User: The target is an SDR family oxidoreductase from Pseudomonadota.

Target sequence: MEQRVAIITGGLRGLGRAMAFGLAREGHHVLAIGHIDADIAAVVAEAAAARPKGQILPLAADLRRPADCDRVVAMAVSRFGGVHILVNNAGLTFTTIDPARFRRAEPQKFWQVPDDIVRAVIETNYTAADQMARRVAPMMVEQGWGGIVNVTTKLDTMNRPHTSPYGASKAALEMATEVWAKEVEGTGLTVNIVNPGAGANTPGIAEEMRAMSREGRAPPLVEPDEMVPPLLYVVSREADSVNGWRFDANLWDRSLPPAEAAHRAGRPAGFELHAQPG

Starting minibinder: GDDDDDDEEVLENIEEVNKILIDAIKNDDEDLPTLVEKFVVFIESFVYAKSKALEPLVKAFKDIMKEFKKELKKELGDDMYEKIEAFLNKV

Predicted starting complex, target first:
Amino acid sequence: MEQRVAIITGGLRGLGRAMAFGLAREGHHVLAIGHIDADIAAVVAEAAAARPKGQILPLAADLRRPADCDRVVAMAVSRFGGVHILVNNAGLTFTTIDPARFRRAEPQKFWQVPDDIVRAVIETNYTAADQMARRVAPMMVEQGWGGIVNVTTKLDTMNRPHTSPYGASKAALEMATEVWAKEVEGTGLTVNIVNPGAGANTPGIAEEMRAMSREGRAPPLVEPDEMVPPLLYVVSREADSVNGWRFDANLWDRSLPPAEAAHRAGRPAGFELHAQPG
Amino acid sequence: GDDDDDDEEVLENIEEVNKILIDAIKNDDEDLPTLVEKFVVFIESFVYAKSKALEPLVKAFKDIMKEFKKELKKELGDDMYEKIEAFLNKV
Repeated sequence: MEQRVAIITGGLRGLGRAMAFGLAREGHHVLAIGHIDADIAAVVAEAAAARPKGQILPLAADLRRPADCDRVVAMAVSRFGGVHILVNNAGLTFTTIDPARFRRAEPQKFWQVPDDIVRAVIETNYTAADQMARRVAPMMVEQGWGGIVNVTTKLDTMNRPHTSPYGASKAALEMATEVWAKEVEGTGLTVNIVNPGAGANTPGIAEEMRAMSREGRAPPLVEPDEMVPPLLYVVSREADSVNGWRFDANLWDRSLPPAEAAHRAGRPAGFELHAQPG
Repeated sequence: GDDDDDDEEVLENIEEVNKILIDAIKNDDEDLPTLVEKFVVFIESFVYAKSKALEPLVKAFKDIMKEFKKELKKELGDDMYEKIEAFLNKV
């Protein structure tokens, strides 16, 4: 496997941390981004213990700020010589939007979500991802190769009642993935989606959700490491022609060859639009 | 409160890092030069971030470099050790 340089947003916890270590075990260098300094110490300790072949470099940055995006890209170039993989994984979830959601008698209506939460969700889940993608894509085109991987969510989560603004933010990134994939055709870049496919077992998950999963009232939780096999595939040379696809980790059969697992677990990114009249 | 819990988590991770580095030094771990270089890259990047929460981690690494100077010079070579020491003195 050729050694590559990855930037992973939201890479200091949960899914992103598992993906960072997954790439590093394969010998890739990873710049793992978050905003909580305590998470940096934890990643440093885990890396010292596990000693992956590649380096994981944790860094605090707020990717809603263009200057921070510039600084993150410059760091990857100065320390590792380039950027070959971008994983847009950072996001605000229902735990941030409505921490009390499992204790409410009635779910929040969209007009009950505070304005500043709406802005934060859109900026974090969509704007930051776009800001990173637009900075790395020109470099990847010049290199003749690059992989952009977006973490969105299940399609039915995007349009279910009481998912605003989260659903809208992920739908924006889902559609952007389809558009970006079309624009990069012929450049050597690919743009794909990797999702857990169900609720993920991460530190921020609500205990009520864990209980629902244990009791069979919700699907089994997806372990963060399950993100690694589909991620490794979509950024591999075997997947150089895989562009504009989405893969759910919980559908990935590790007993199959990667290309066959991808065929079974994957489908085109984006949305089926309603038919136009006439 | 919550700030105290974050400080305890940081200190716990610093203790783990210290143990790992000290064990590598004492056991003449063949990967020690690589491990030290990775920590130097981290320290350099962290200094530019200027985070007060991680200052104890930087200090712990400085202390280990000083305490195990003889062993580290043996494993890294004098030139490399002195370059790292000069960098850490400016941090």

Reply: All structures and outcomes here are computed predictions, not measurements.

User: In the binder's first helix, E16 grazes target A45 and A49. In its second, K38 lies against target Q55 and hydrogen-bonds to the backbone of P52 and G54. Does a mutant with E16→K and K38→Y bind more tightly?

Reply: Yes, it is predicted to bind much more tightly and becomes the current lead. The pose shifts: Y38 rests on target A47 and A48, binder D31 reaches target R51, and K16 only brushes A45. A broad ring plausibly suits those small alanines, though neither substitution is tested alone.

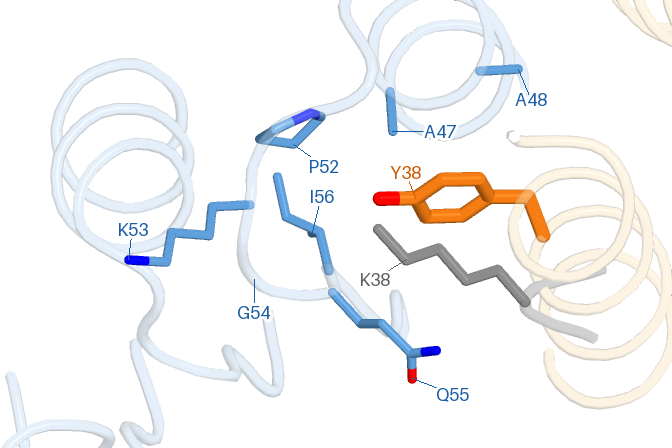
K38→Y near target A47, A48 and Q55, with the old side chain gray, the new one orange and target residues blue. Only one of the repeated predictions is pictured each time, with dashes for its possible hydrogen bonds; the text follows the consensus of the predictions, so the two can differ.

User: Binder D31 forms a salt bridge with target R51, and Y38 covers the alanines. True or false: D31→W with Y38→V would boost affinity.

Reply: False; predicted affinity falls sharply, and no reliable pose emerges. Losing both a charge pair and the ring's broad surface may be responsible.

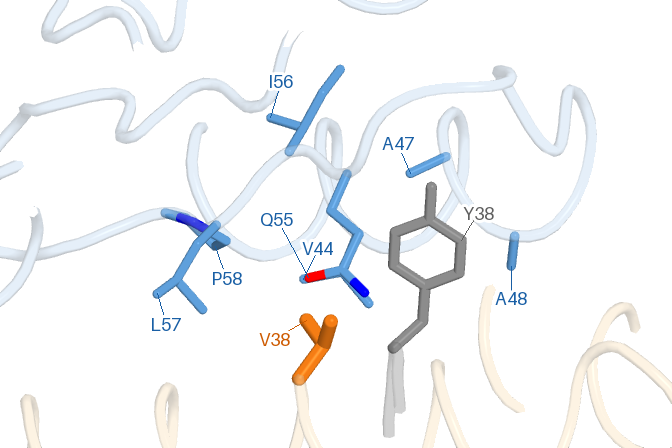
Y38→V near target V44, A47, A48 and L57.

User: Binder E37 grazes target R79, while S45 touches target I40 and hydrogen-bonds to the P58 backbone. Assume E37→L and S45→L are introduced. Is binding predicted to drop?

Reply: Yes, steeply. L37 skims target Q55 and R79. L45 meets I40, P58 and L59 but cannot make serine's hydrogen bond, and binder Y48 loses target A61. The larger side chain may displace this part of the helix.

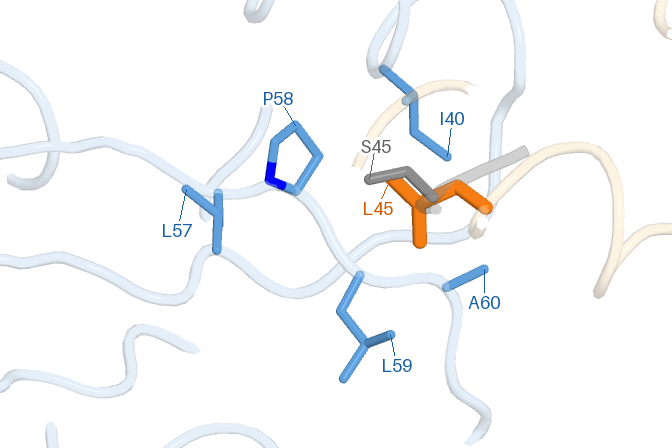
S45→L near target I40, P58 and L59.

User: Binder E9 brushes target A38, Y38 sits on A47 and A48, and E44 pairs with target R79. Do E9→Y, Y38→I and E44→N tighten binding?

Reply: No; modelled binding is far weaker, with no dependable pose. The ring at 38 and a salt bridge disappear together, so either could matter, as could the new tyrosine.

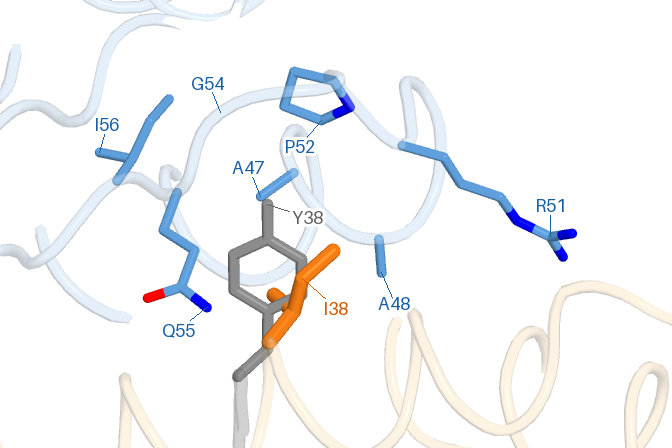
Y38→I near target A47, A48 and Q55.

User: Binder F42 lies against target I40, A41 and V44. True or false: F42→M would raise affinity.

Reply: True, predicted affinity rises, and this mutant becomes the current lead. M42 keeps A41 and V44, while binder Y38 gains target V44 and E37 gains L57, although S45 loses its backbone hydrogen bond. Flexible methionine probably fits this hydrophobic patch better than a rigid ring, letting its neighbors settle.

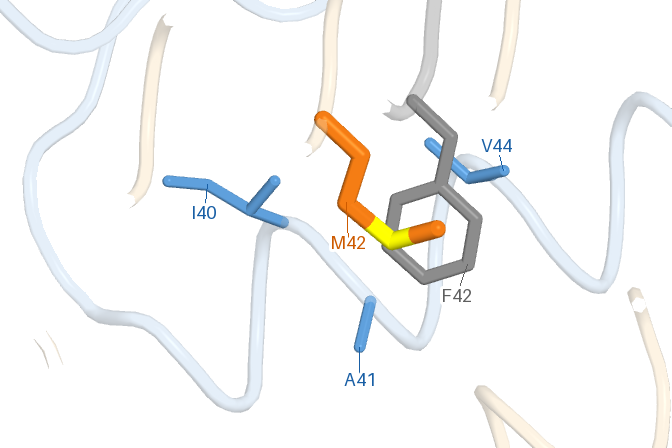
F42→M near target I40, A41 and V44.

User: Binder N13 rests on target A41, A42 and A45, and V17 on V44 and A45. With N13→G and V17→A, is binding predicted to drop?

Reply: Yes, it is predicted to weaken. G13 hardly reaches A41 and A45, and A17 keeps only A45. Glycine removes a packing side chain and tends to destabilize helices, making it a plausible cause, though not an isolated one.

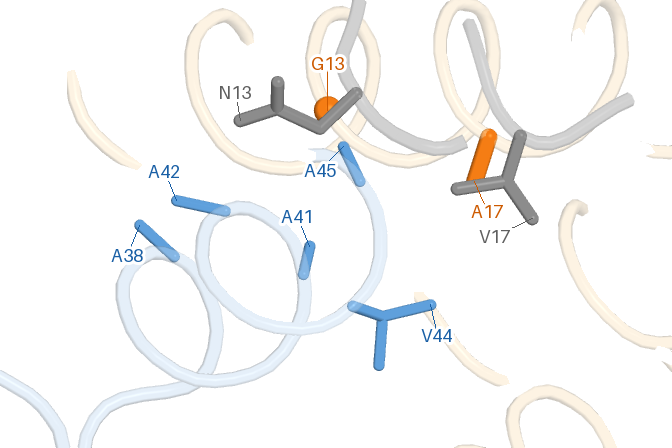
N13→G and V17→A near target A41, A42, V44 and A45.

User: Binder D31 pairs with target R51. Y48 contacts target A60, A61, D68 and R71, hydrogen-bonding to D68 and the D62 backbone. Do D31→P and Y48→F give tighter binding?

Reply: No; computed binding is much weaker. F48 still lies against A60, A61 and R71 but has no hydroxyl for hydrogen bonds, and P31 gives up the salt bridge. Polar anchors vanish at both ends of the helix, which likely explains the loss.

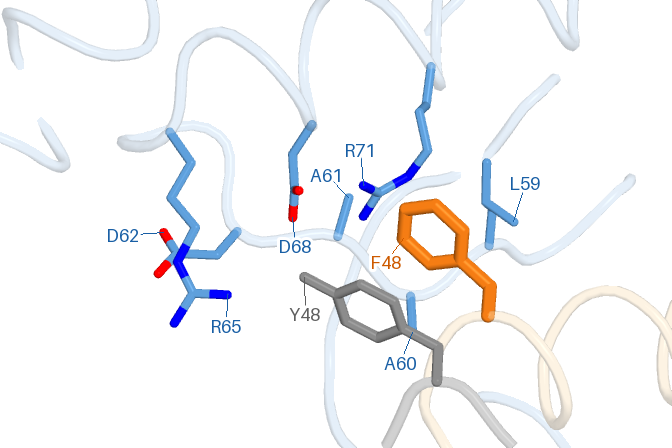
Y48→F near target A61, D62, D68 and R71.

User: Binder V10 touches target D37 and A38. True or false: V10→T would improve affinity.

Reply: False; predicted affinity stays about level, so the current lead stands. T10 keeps D37 and hydrogen-bonds to the A38 backbone. Threonine is shaped like valine, and the new bond may merely offset lost hydrophobic contact.

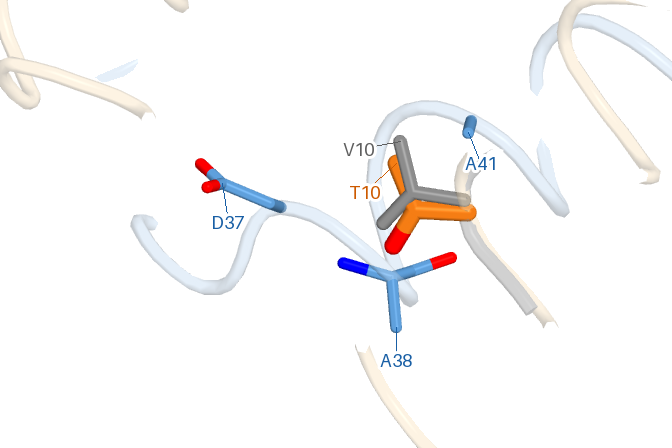
V10→T near target D37, A38 and A41.

User: Binder D6 touches target A38, L11 has no consistent target contact, and N13 covers A41, A42 and A45. Assume D6→E, L11→K and N13→G. Is binding expected to drop?

Reply: Yes, a large drop is predicted. E6 only skims target I36, D37 and A38, K11 stays off the target, and G13 again makes little contact. That repeat casts suspicion on glycine, though replacing L11 might also disturb the binder's own packing.

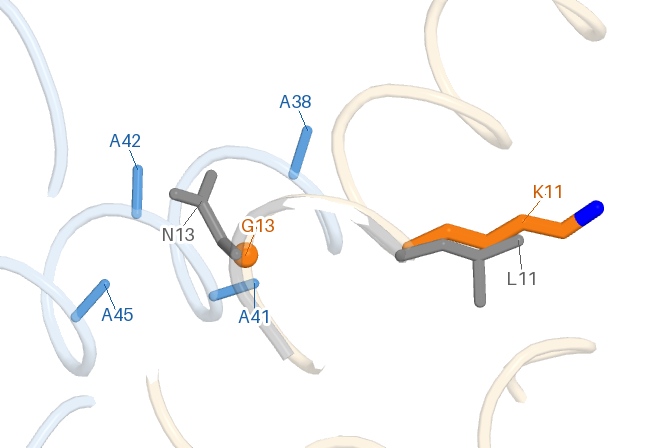
N13→G and L11→K, shown with target A38, A41, A42 and A45.

User: Binder V17 contacts target V44 and A45, F46 contacts target D37 and I40, and binder A49 grazes target H35 and D37. Does the V17→A, F46→L, A49→T mutant bind more tightly?

Reply: Yes, it is predicted to, and all three substitutions enter the current lead. T49 rests on H35 and hydrogen-bonds to D37, while binder S45 regains its bond to the target P58 backbone. A17 and L46 touch less than their predecessors. Threonine's hydroxyl suits the aspartate and may drive the gain, but it is not isolated.

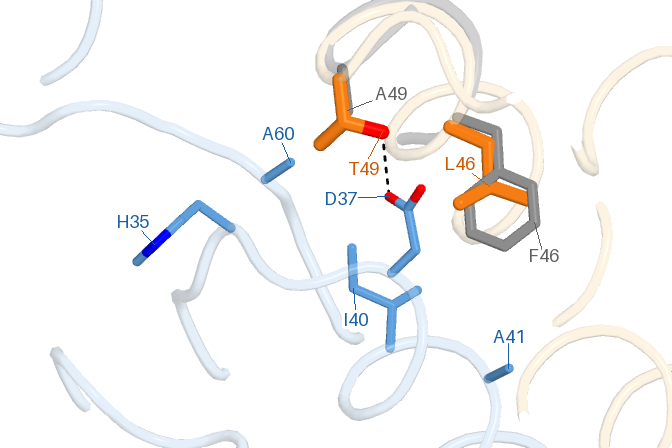
A49→T and F46→L near target H35, D37 and I40.

User: Binder L35 lies on target A48 and R51, and Y38 on A47, A48 and L57. True or false: L35→I with Y38→F would boost affinity.

Reply: False; predicted affinity falls a long way. I35 loses A48, F38 loses L57, and binder V41 leaves target P58. Even these conservative changes loosen the packing, suggesting that leucine's shape, tyrosine's hydroxyl or both matter.

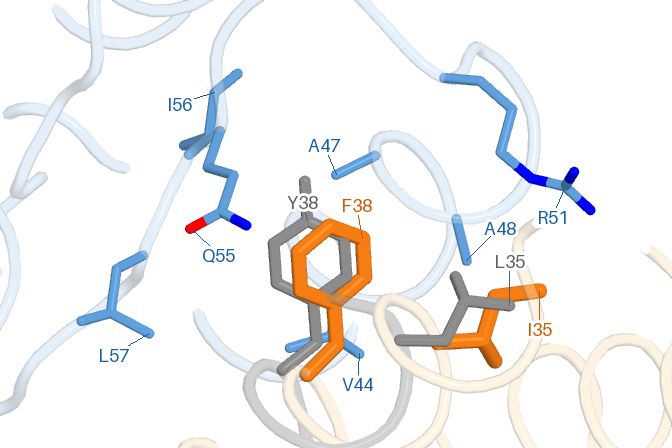
Y38→F and L35→I near target A47, A48, R51 and L57.

User: Binder T34 hydrogen-bonds to target Q55, E44 now just grazes M75, and T49 hydrogen-bonds to target D37. Given T34→Y, E44→F and T49→I, is binding predicted to drop?

Reply: Yes, it is predicted to fall. Y34 meets target R51 and Q55 and bonds to the P52 backbone, but F44 finds no lasting partner. I49 touches H35 and D37 without a hydrogen bond, and binder Y48 loses its bond to the target D62 backbone. Weaker polar anchoring there may outweigh what Y34 adds.

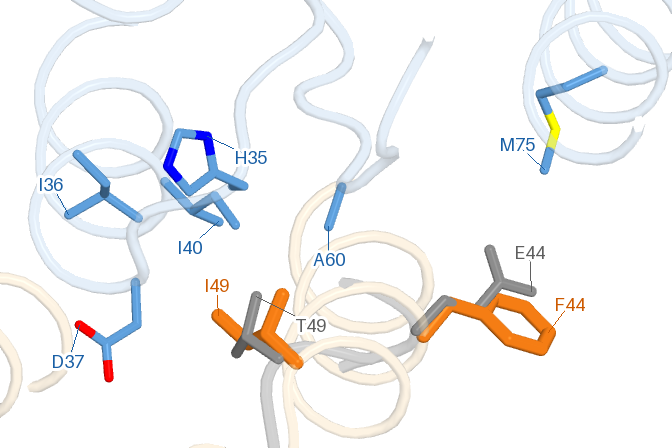
T49→I and E44→F, shown with target H35, D37 and M75.

User: Binder E37 forms a salt bridge with target R79, and L46 touches target D37. Do E37→D and L46→F strengthen binding?

Reply: No, predicted binding is essentially unchanged, and neither is kept. The shorter acid still pairs with R79, and F46 regains target I40 while a few contacts elsewhere lapse. Both positions seem tolerant of similar chemistry, unless the effects cancel.

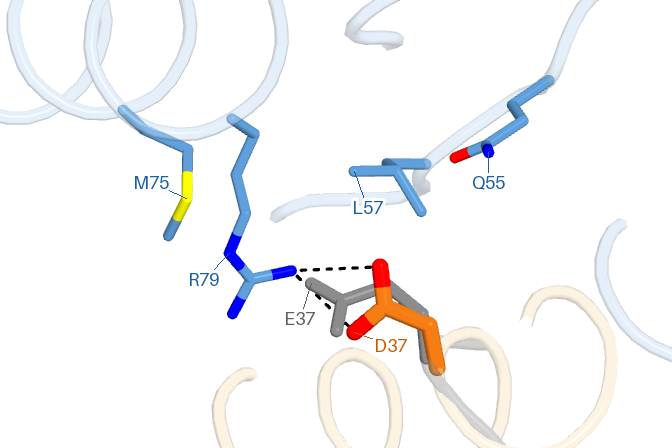
E37→D near target Q55, L57, M75 and R79.

User: Binder I20 rests on target A48 and A49, Y38 on A47, A48 and L57, and Y48 hydrogen-bonds to target D62 and D68. True or false: I20→L, Y38→E and Y48→W would raise affinity.

Reply: False; predicted affinity plunges, and no trustworthy pose is found. Glutamate would put charge on a hydrophobic patch, and tryptophan is unlikely to reproduce tyrosine's hydrogen bonds, but their effects cannot be separated.

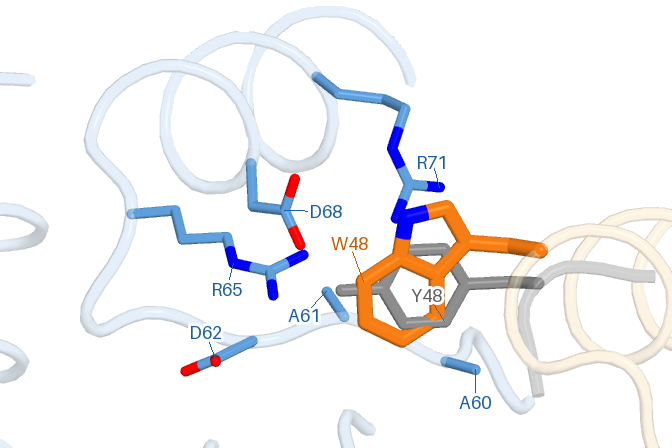
Y48→W near target D62, D68 and R71, with the mutant overlaid on the earlier design's pose.

User: Binder Y38 covers target A47, A48 and L57, and T49 touches H35 and bonds to target D37. Assume Y38→N and T49→V. Is binding predicted to drop?

Reply: Yes, modelled binding weakens. N38 leaves the alanines and only brushes target I56 and L57. V49 keeps H35 but loses the hydrogen bond. This fits a preference for tyrosine at 38 and a hydroxyl at 49, without showing which matters more.

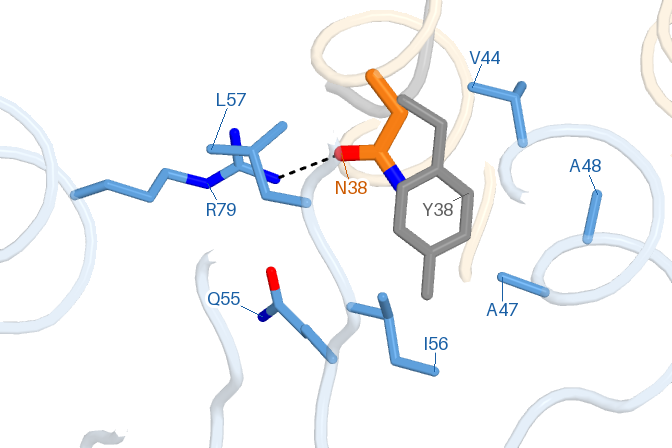
Y38→N near target A47, A48, I56 and L57.

User: Binder V10 touches target D37 and A38, while M80, in the fourth helix, makes no regular target contact. Do V10→T and M80→R give tighter binding?

Reply: Yes, tighter binding is predicted, making this the current lead. T10 again bonds to the target A38 backbone, and binder L46 gains target I40. R80 sits near target R79, where like charges should repel. Since V10→T alone was neutral in an earlier lead, the contacts do not readily explain the gain.

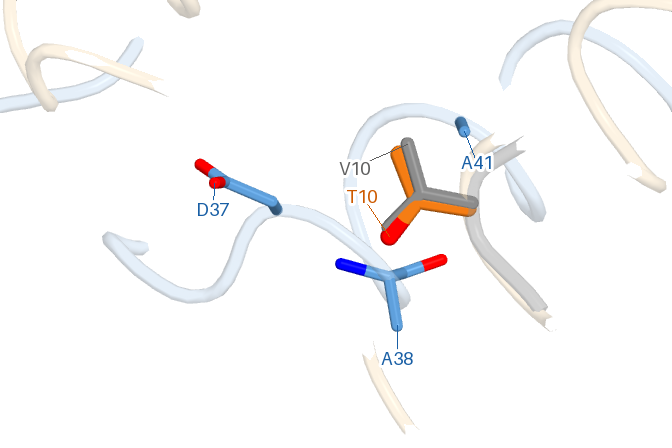
V10→T near target D37, A38 and A41.

User: Binder I14 only grazes target A41. True or false: I14→V would boost affinity.

Reply: False; predicted affinity goes down. V14 still grazes A41, but binder N13 loses target A45. The extra carbon of isoleucine may help position the first helix.

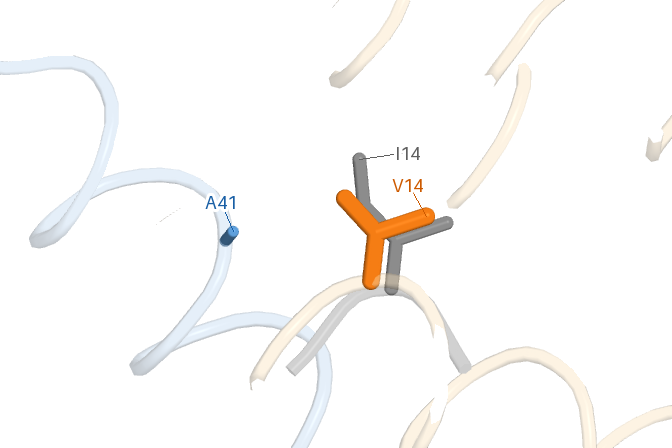
I14→V near target A41.

User: Which design is best overall?

Reply: The lead carrying V10→T, E16→K, V17→A, K38→Y, F42→M, F46→L, A49→T and M80→R. It has a confidently modelled interface and is predicted to bind far better than the start.

Final sequence: GDDDDDDEETLENIEKANKILIDAIKNDDEDLPTLVEYFVVMIESLVYTKSKALEPLVKAFKDIMKEFKKELKKELGDDRYEKIEAFLNKV

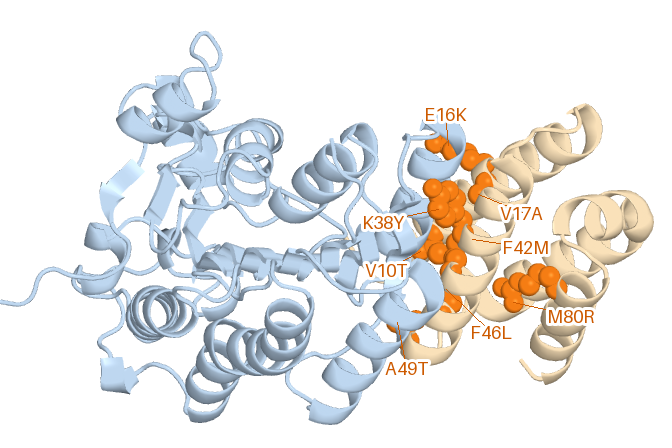
The final complex, with the target pale blue, the binder pale orange and side chains that differ from the start as orange spheres.

User: What does this target want from a binder?

Reply: The predictions favor hydrophobic cover for the target's alanine-rich helix and neighboring strand: binder Y38 over A47, A48 and L57, flexible M42 over I40, A41 and V44, and I20, L35 and V41 alongside. N13 covers more target alanines, apparently supported by I14.

Around that core, they favor polar anchors: acids at binder 29 and 31 for target R51, and at 37 and 44 for R79. Hydroxyls suit binder 45 for the target P58 backbone, 48 for D68 and the D62 backbone, and 49 and 51 for target D37. Binder positions 10 and 46 appear more forgiving.

They disfavor replacing either interface tyrosine, glycine at 13, bulk at 45, shortening I14, and trading the polar anchors for hydrophobic residues. Most of these changes come in combinations, so their individual costs remain inferences.